Side-chain swaps in a minibinder against a Rhizobium prophage antirepressor-like protein

The site on this prophage antirepressor-like protein from Rhizobium posed a mixed chemical problem. A binder had to satisfy the backbone hydrogen-bonding groups of an exposed strand, cover a patch of aliphatic and aromatic side chains, and accommodate the charged residues at its border. All structures and effects on binding described here came from computation, and none was measured.

Target sequence: MEHPRINAMFIVSHDETIPPMRLRFVEIDGASHFLAKDTAQYAGLQADEDGDFRSTLAAFDVPFTDSLVHDRGNTFGPVALVTEEGAARLRTEAKKQNER

Starting minibinder, 93 residues: NIDYDKDLRLAAVIIEDGIRYTFYERLDPYVVIVKIVITDLKTGEESIWYFVINSEEPMSLEEQRRALRSILALAEILGIPVKDSDFAPVFNQ

The two are predicted to dock like this:
Amino acid sequence: MEHPRINAMFIVSHDETIPPMRLRFVEIDGASHFLAKDTAQYAGLQADEDGDFRSTLAAFDVPFTDSLVHDRGNTFGPVALVTEEGAARLRTEAKKQNER
Amino acid sequence: NIDYDKDLRLAAVIIEDGIRYTFYERLDPYVVIVKIVITDLKTGEESIWYFVINSEEPMSLEEQRRALRSILALAEILGIPVKDSDFAPVFNQ
């Protein structure tokens, strides 16, 4: 069984004071699934003590799938993957948290 | 040294809530780029963002379209208005 391959999207501003962002994702059955770590980090969420975001995903009721992934010939993980809808929900919940 | 402005074509212009979003795209076997120029029509302030997917292997046309779709999905998640009908020729092939 072959694990999904990591792709990266880069988000670059013309404003040099804004660092480039990398959002990793995989393609499963024709749909994008985003690494929850990258999504949560750019949403401004803090990792737990283990450097992980799974407890935050659970607290926000964002479903995720644990998966091993391929990156440039190496297998690593398991990583938490969220769907496009899950990423949107995570961003929405992060905004609510930061507004308090 | 990728030139993010090379071979872009205008894909869409969307105006919502006094903000103009101008979308440019480039689809080619090794890179898919969406450039989004965000203009506040009240102040004239502008920001420019590039969404880029690179590939070490050449992408088929279908892979390029899927990369474009992934970029537009993220843009929508970030609150940028995206209308699939403005990009329908890419998605319907």

In the starting design, strand 4 of the binder paired with the target backbone at F10, V12 and H14. Helix 1 of the binder lay across target M9, I11, L23 and F25 and reached the charged E27, E84 and R91. Each variant carried one swap in the binder and was compared with the incumbent, the best design up to that point.

Y50I, in strand 4, scored far below the starting design. The tyrosine had paired with target V12 through the backbone and rested against its side chain. With isoleucine, the binder could not be placed reliably on the target, so no new contacts were available to explain the drop.

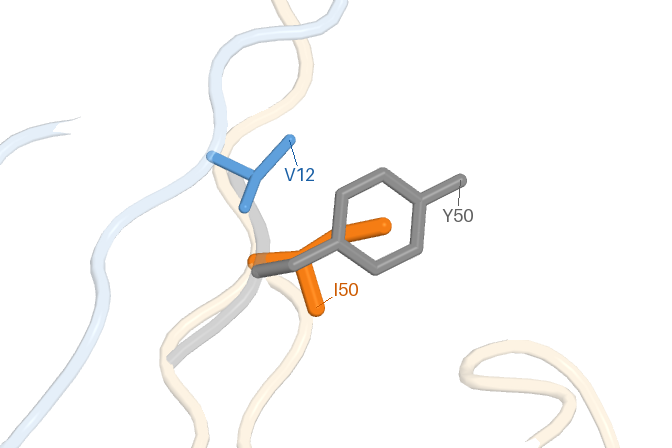
Y50I is shown beside target V12, with the old side chain in gray, the new one in orange and the target in blue. Only one of the repeated predictions is pictured each time, with dashes for its possible hydrogen bonds; the text follows the consensus of the predictions, so the two can differ.

I48T, earlier in the same strand, scored about level with the incumbent and was not kept. Threonine retained the backbone pairing and packing with target H14, although a second hydrogen bond to that residue disappeared. Both side chains are beta-branched and suit a strand, which may be why the added polarity was tolerated.

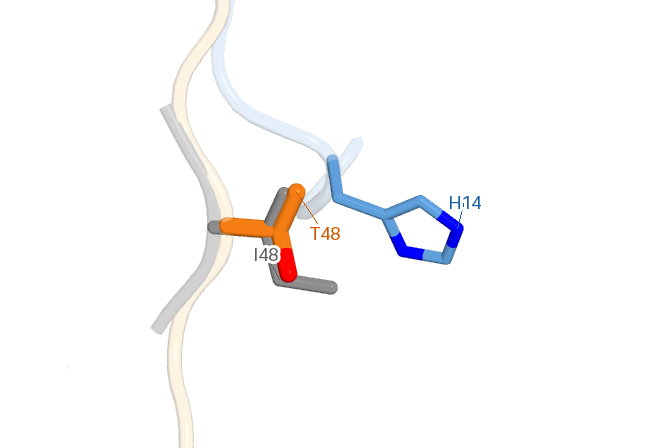
The I48T swap is shown with target H14.

I53A was predicted to diminish binding sharply. The isoleucine had extended from strand 4 onto target M9 and F25, whereas the alanine variant gave no dependable model of the complex. A lone methyl group was probably too small to cover this hydrophobic patch.

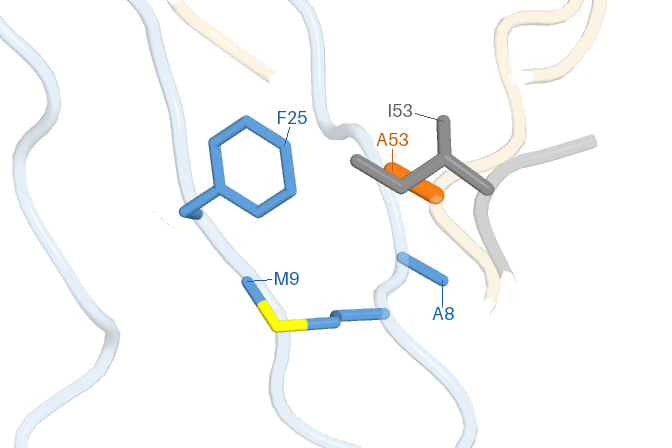
I53A is shown near target A8, M9 and F25.

I71L, in helix 1, scored below the incumbent. Leucine lay against target M9 as isoleucine had, but binder R66 no longer packed against target E27. Since the two side chains are isomers, the cost plausibly came from shape, with the different branching altering how the helix sat.

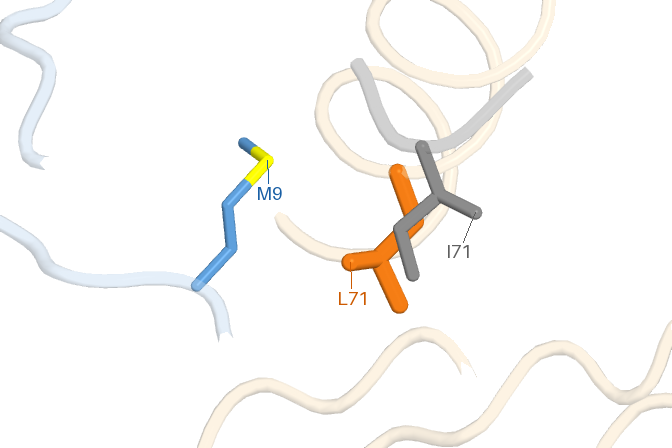
I71L is shown next to target M9.

R66T, also in helix 1, left predicted binding essentially unchanged, and the arginine stayed. Threonine still touched target E27 but could not reproduce the arginine's salt bridge to it. That ion pair therefore seemed to contribute little, as is common when water competes for both charges.

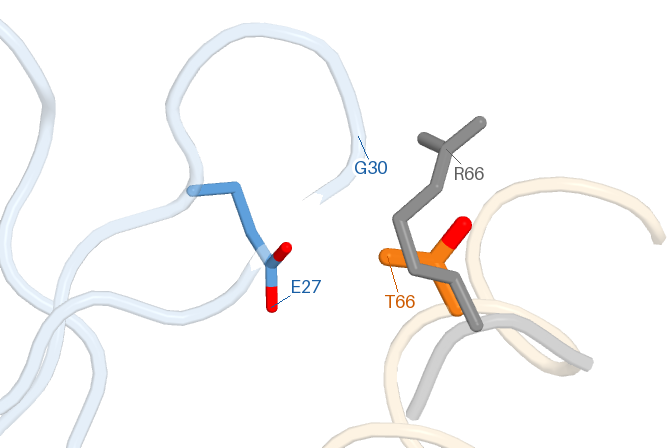
R66T is shown with target E27 and G30.

Y50R scored far below the incumbent. In place of the tyrosine's backbone pairing and packing with target V12, there was no trustworthy bound arrangement to inspect. A long, charged side chain may have been a poor fit on the paired strand, but the cause remained unresolved.

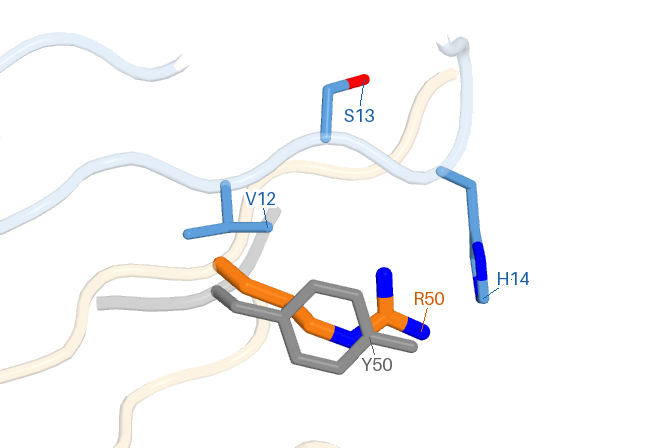
Y50R is shown alongside target V12, S13 and H14.

V52G, in strand 4, made no appreciable difference to predicted binding and was not adopted. Glycine preserved the valine's backbone hydrogen bond with target F10, and binder Y4, in a loop, gained a contact with the same phenylalanine. Position 52 appeared to serve the interface mainly through its main chain.

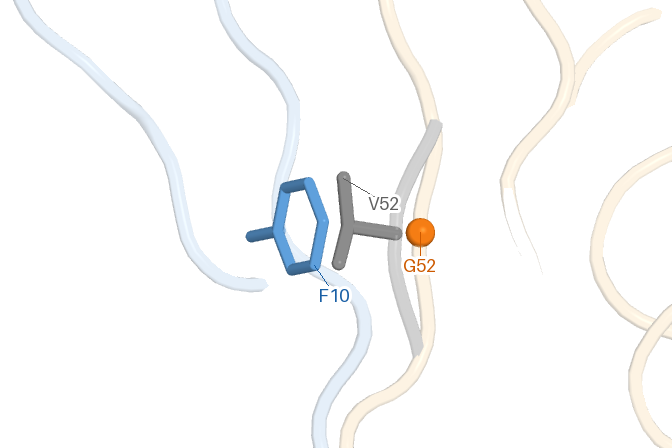
The V52G swap is shown beside target F10.

E76R, in helix 1, was predicted to boost binding greatly and became the incumbent. The glutamate had made no lasting contact with the target, whereas arginine formed a salt bridge with target E84. Reversing the charge beside this acidic residue probably accounted for the gain, which came despite the loss of a hydrogen bond from the backbone of binder I77 to target R91.

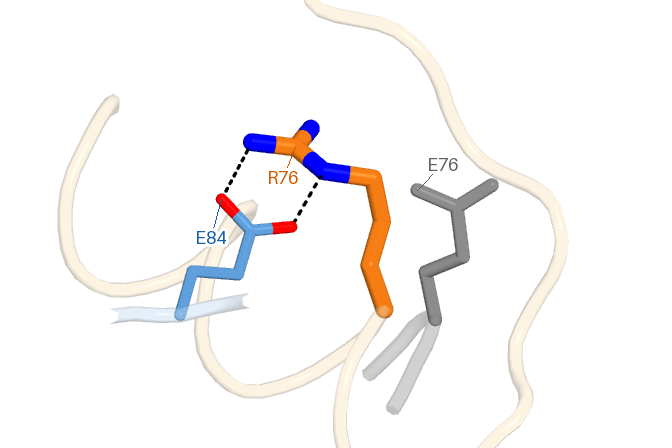
E76R is shown with target E84.

I53M, made on the E76R background, scored below that incumbent. Methionine kept the isoleucine's contacts with target M9 and F25 and also reached N7, yet the extra reach brought no benefit. Taken with the alanine variant, this suggested that the position needed hydrophobic bulk and was better served by a compact, branched side chain than a flexible one.

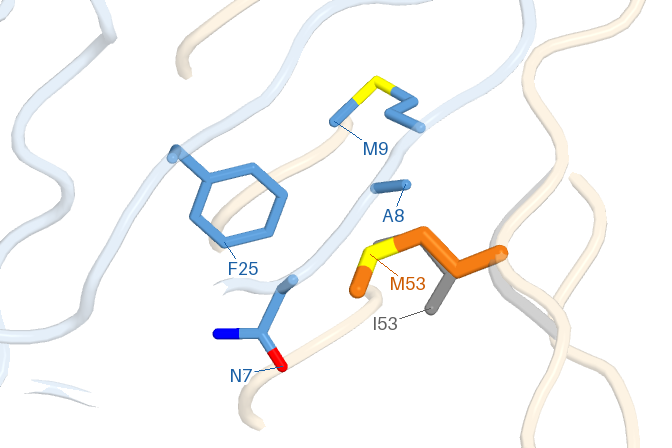
I53M is shown among target N7, A8, M9 and F25.

With S70K, in helix 1, predicted binding diminished steeply. In the incumbent, serine sat against target F25 and hydrogen-bonded to E27 and S32. Lysine touched all three and formed a salt bridge with E27, but the serine's hydrogen bonds were gone. Binder F51 and I77 lost contact with target M9 and F34, respectively, although W49 reached target M21 and I77 recovered its bond to R91. The long side chain seemed to unsettle the surrounding packing.

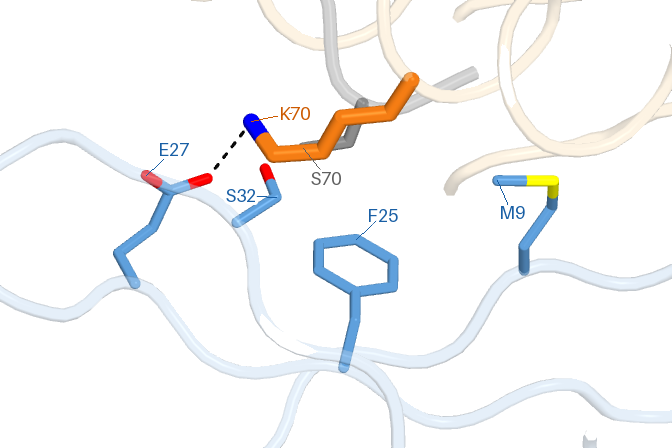
S70K is shown with target M9, F25, E27 and S32.

Y50S scored on a par with the incumbent and was not carried forward. Serine kept the backbone hydrogen bond with target V12 while giving up the side-chain contact, and binder W49 gained a contact with target M21. The aromatic ring thus appeared dispensable, so the earlier drops more likely reflected something that isoleucine and arginine introduced.

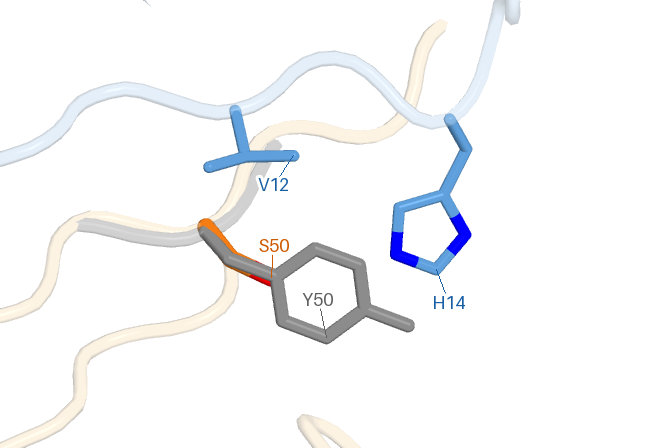
Y50S is shown near target V12 and H14.

I77W, in helix 1, was predicted to diminish binding. Isoleucine had nestled against target F34, E84 and A87. Tryptophan instead contacted L23, T39, A87 and R91, with hydrogen bonds to the last two, while binder F51 lost touch with target M9. The new interactions of the bulky ring apparently did not repay the packing it displaced.

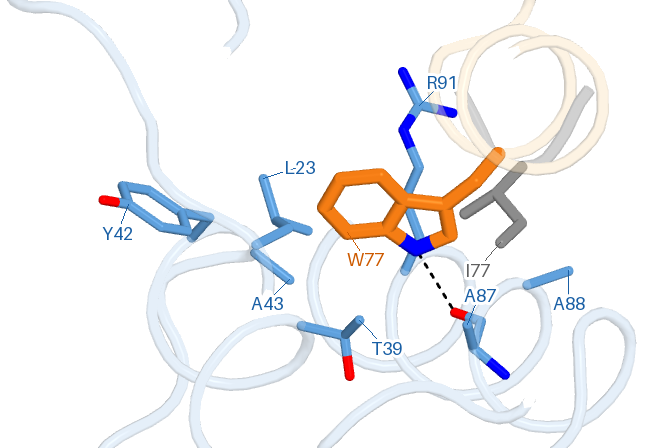
I77W is shown among target L23, T39, Y42, A43, A87, A88 and R91.

L78F, at the next helix position, scored above the incumbent and was carried forward with E76R. Leucine had only grazed target I11 and R91. Phenylalanine packed against both and against M21, and binder A73 gained a contact with target F34. The larger ring probably filled nonpolar space that leucine had left open.

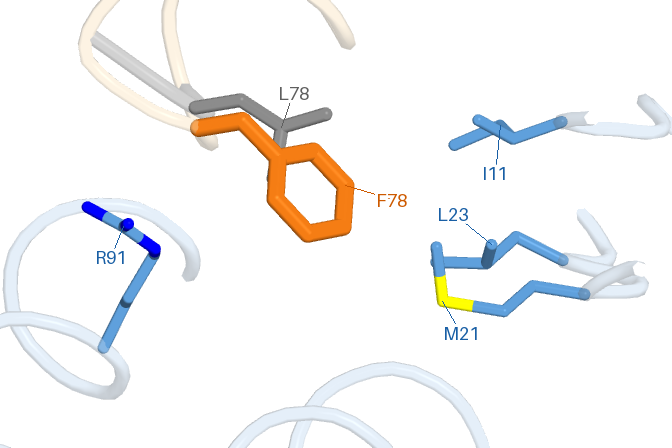
L78F is shown with target I11, M21, L23 and R91.

S70D scored below the E76R/L78F incumbent. Aspartate preserved the contact with target F25 and the hydrogen bond to S32, but set a negative charge beside E27, where serine had made a hydrogen bond. Repulsion was the likely cost, even though binder R66 gained packing and a salt bridge with E27. Neither charge tried at position 70 had matched the small, neutral serine.

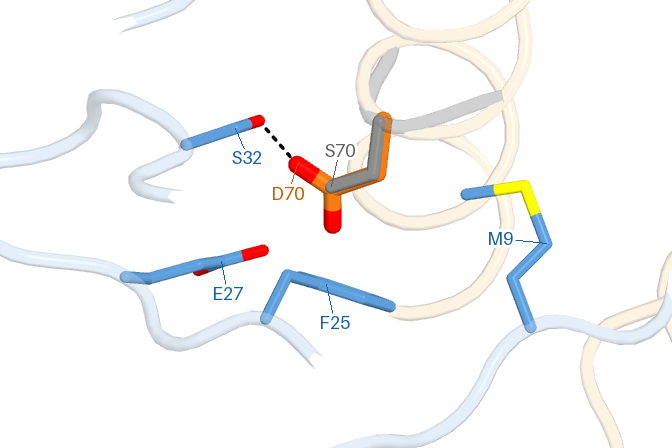
S70D is shown beside target M9, F25, E27 and S32.

A73M, in helix 1, scored far below the incumbent. Methionine touched the same target residues as alanine, F34 and E84, while binder S70 lost its hydrogen bond to target E27. These modest changes did not fully explain so large a drop, but the longer side chain may have propped the helix away from the target.

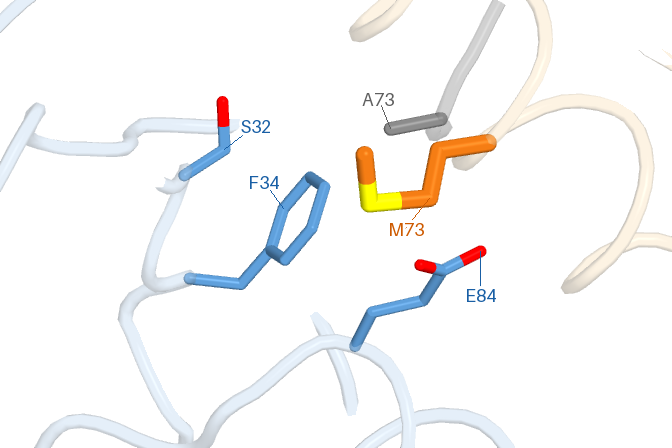
A73M is shown near target S32, F34 and E84.

For W49L, in strand 4, predicted binding held roughly steady, and the incumbent was retained. Tryptophan had spanned target I11, S13 and I18, whereas leucine reached only S13. The broad footprint of the indole seemed to be worth less than its size suggested.

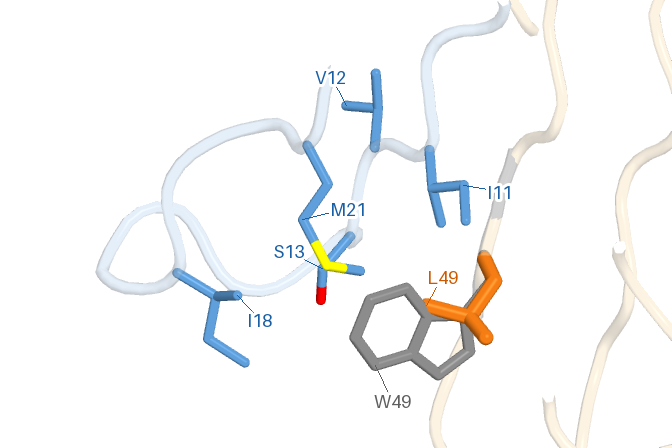
W49L is shown with target I11, V12, S13, I18 and M21.

Y50R, now made on the E76R/L78F background, was again predicted to diminish binding severely. This time the complex could be modelled, and arginine kept both the backbone pairing and the packing that tyrosine had made with target V12. The contacts did not account for the penalty, although its recurrence argued against a quirk of one background.

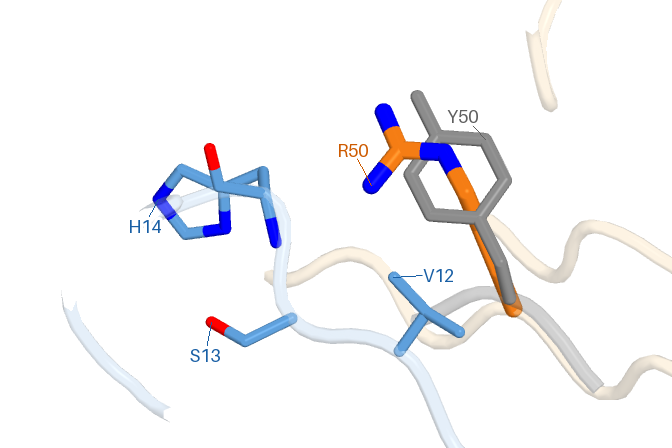
Y50R is shown next to target V12, S13 and H14.

L74A, in helix 1, was predicted to boost binding and was kept. Leucine had touched target M9, I11, L23 and F34, of which alanine retained only M9 and F34. On strand 4, binder W49 took over from Y50 in packing against target V12. The loss of contacts did not itself explain a gain. One possibility was that the smaller side chain relieved crowding a helical turn from F78, though the swap was never tested without that phenylalanine.

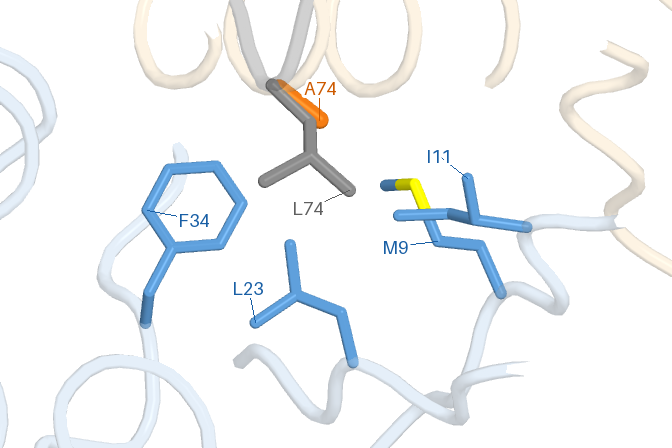
L74A is shown among target M9, I11, L23 and F34.

The best design overall was L74A/E76R/L78F, which scored far above the starting design and had a confidently predicted interface.

Final sequence: NIDYDKDLRLAAVIIEDGIRYTFYERLDPYVVIVKIVITDLKTGEESIWYFVINSEEPMSLEEQRRALRSILAAARIFGIPVKDSDFAPVFNQ

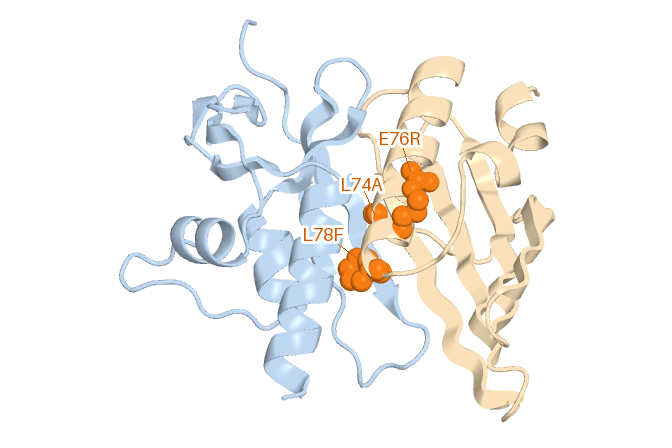
The whole final complex is shown with the target in pale blue, the binder in pale orange and the side chains of L74A/E76R/L78F as orange spheres.

Taken together, the predictions favored a binder that paired one strand with the target and fitted a helix closely over the adjacent hydrophobic patch. Binder positions 48, 50 and 52 supplied the backbone hydrogen bonds to target H14, V12 and F10, and each tolerated a smaller side chain, as did position 49. Position 50 was nonetheless selective, accepting tyrosine or serine but not isoleucine or arginine. At position 53, isoleucine over target M9 and F25 was preferred to both alanine and methionine.

On the helix, the predictions favored arginine at 76 opposite target E84 and an aromatic ring at 78 against target I11, M21 and R91, while the salt bridge from position 66 appeared optional. Small residues were preferred along the middle of the contact face: neutral serine at 70 beside target F25 and S32, and alanine at 73 and, at least alongside F78, at 74 over target F34. Isoleucine did better than leucine at 71 and tryptophan at 77. The helix changes to avoid were a charge at 70 and added bulk at 73 or 77, even where the model showed new contacts.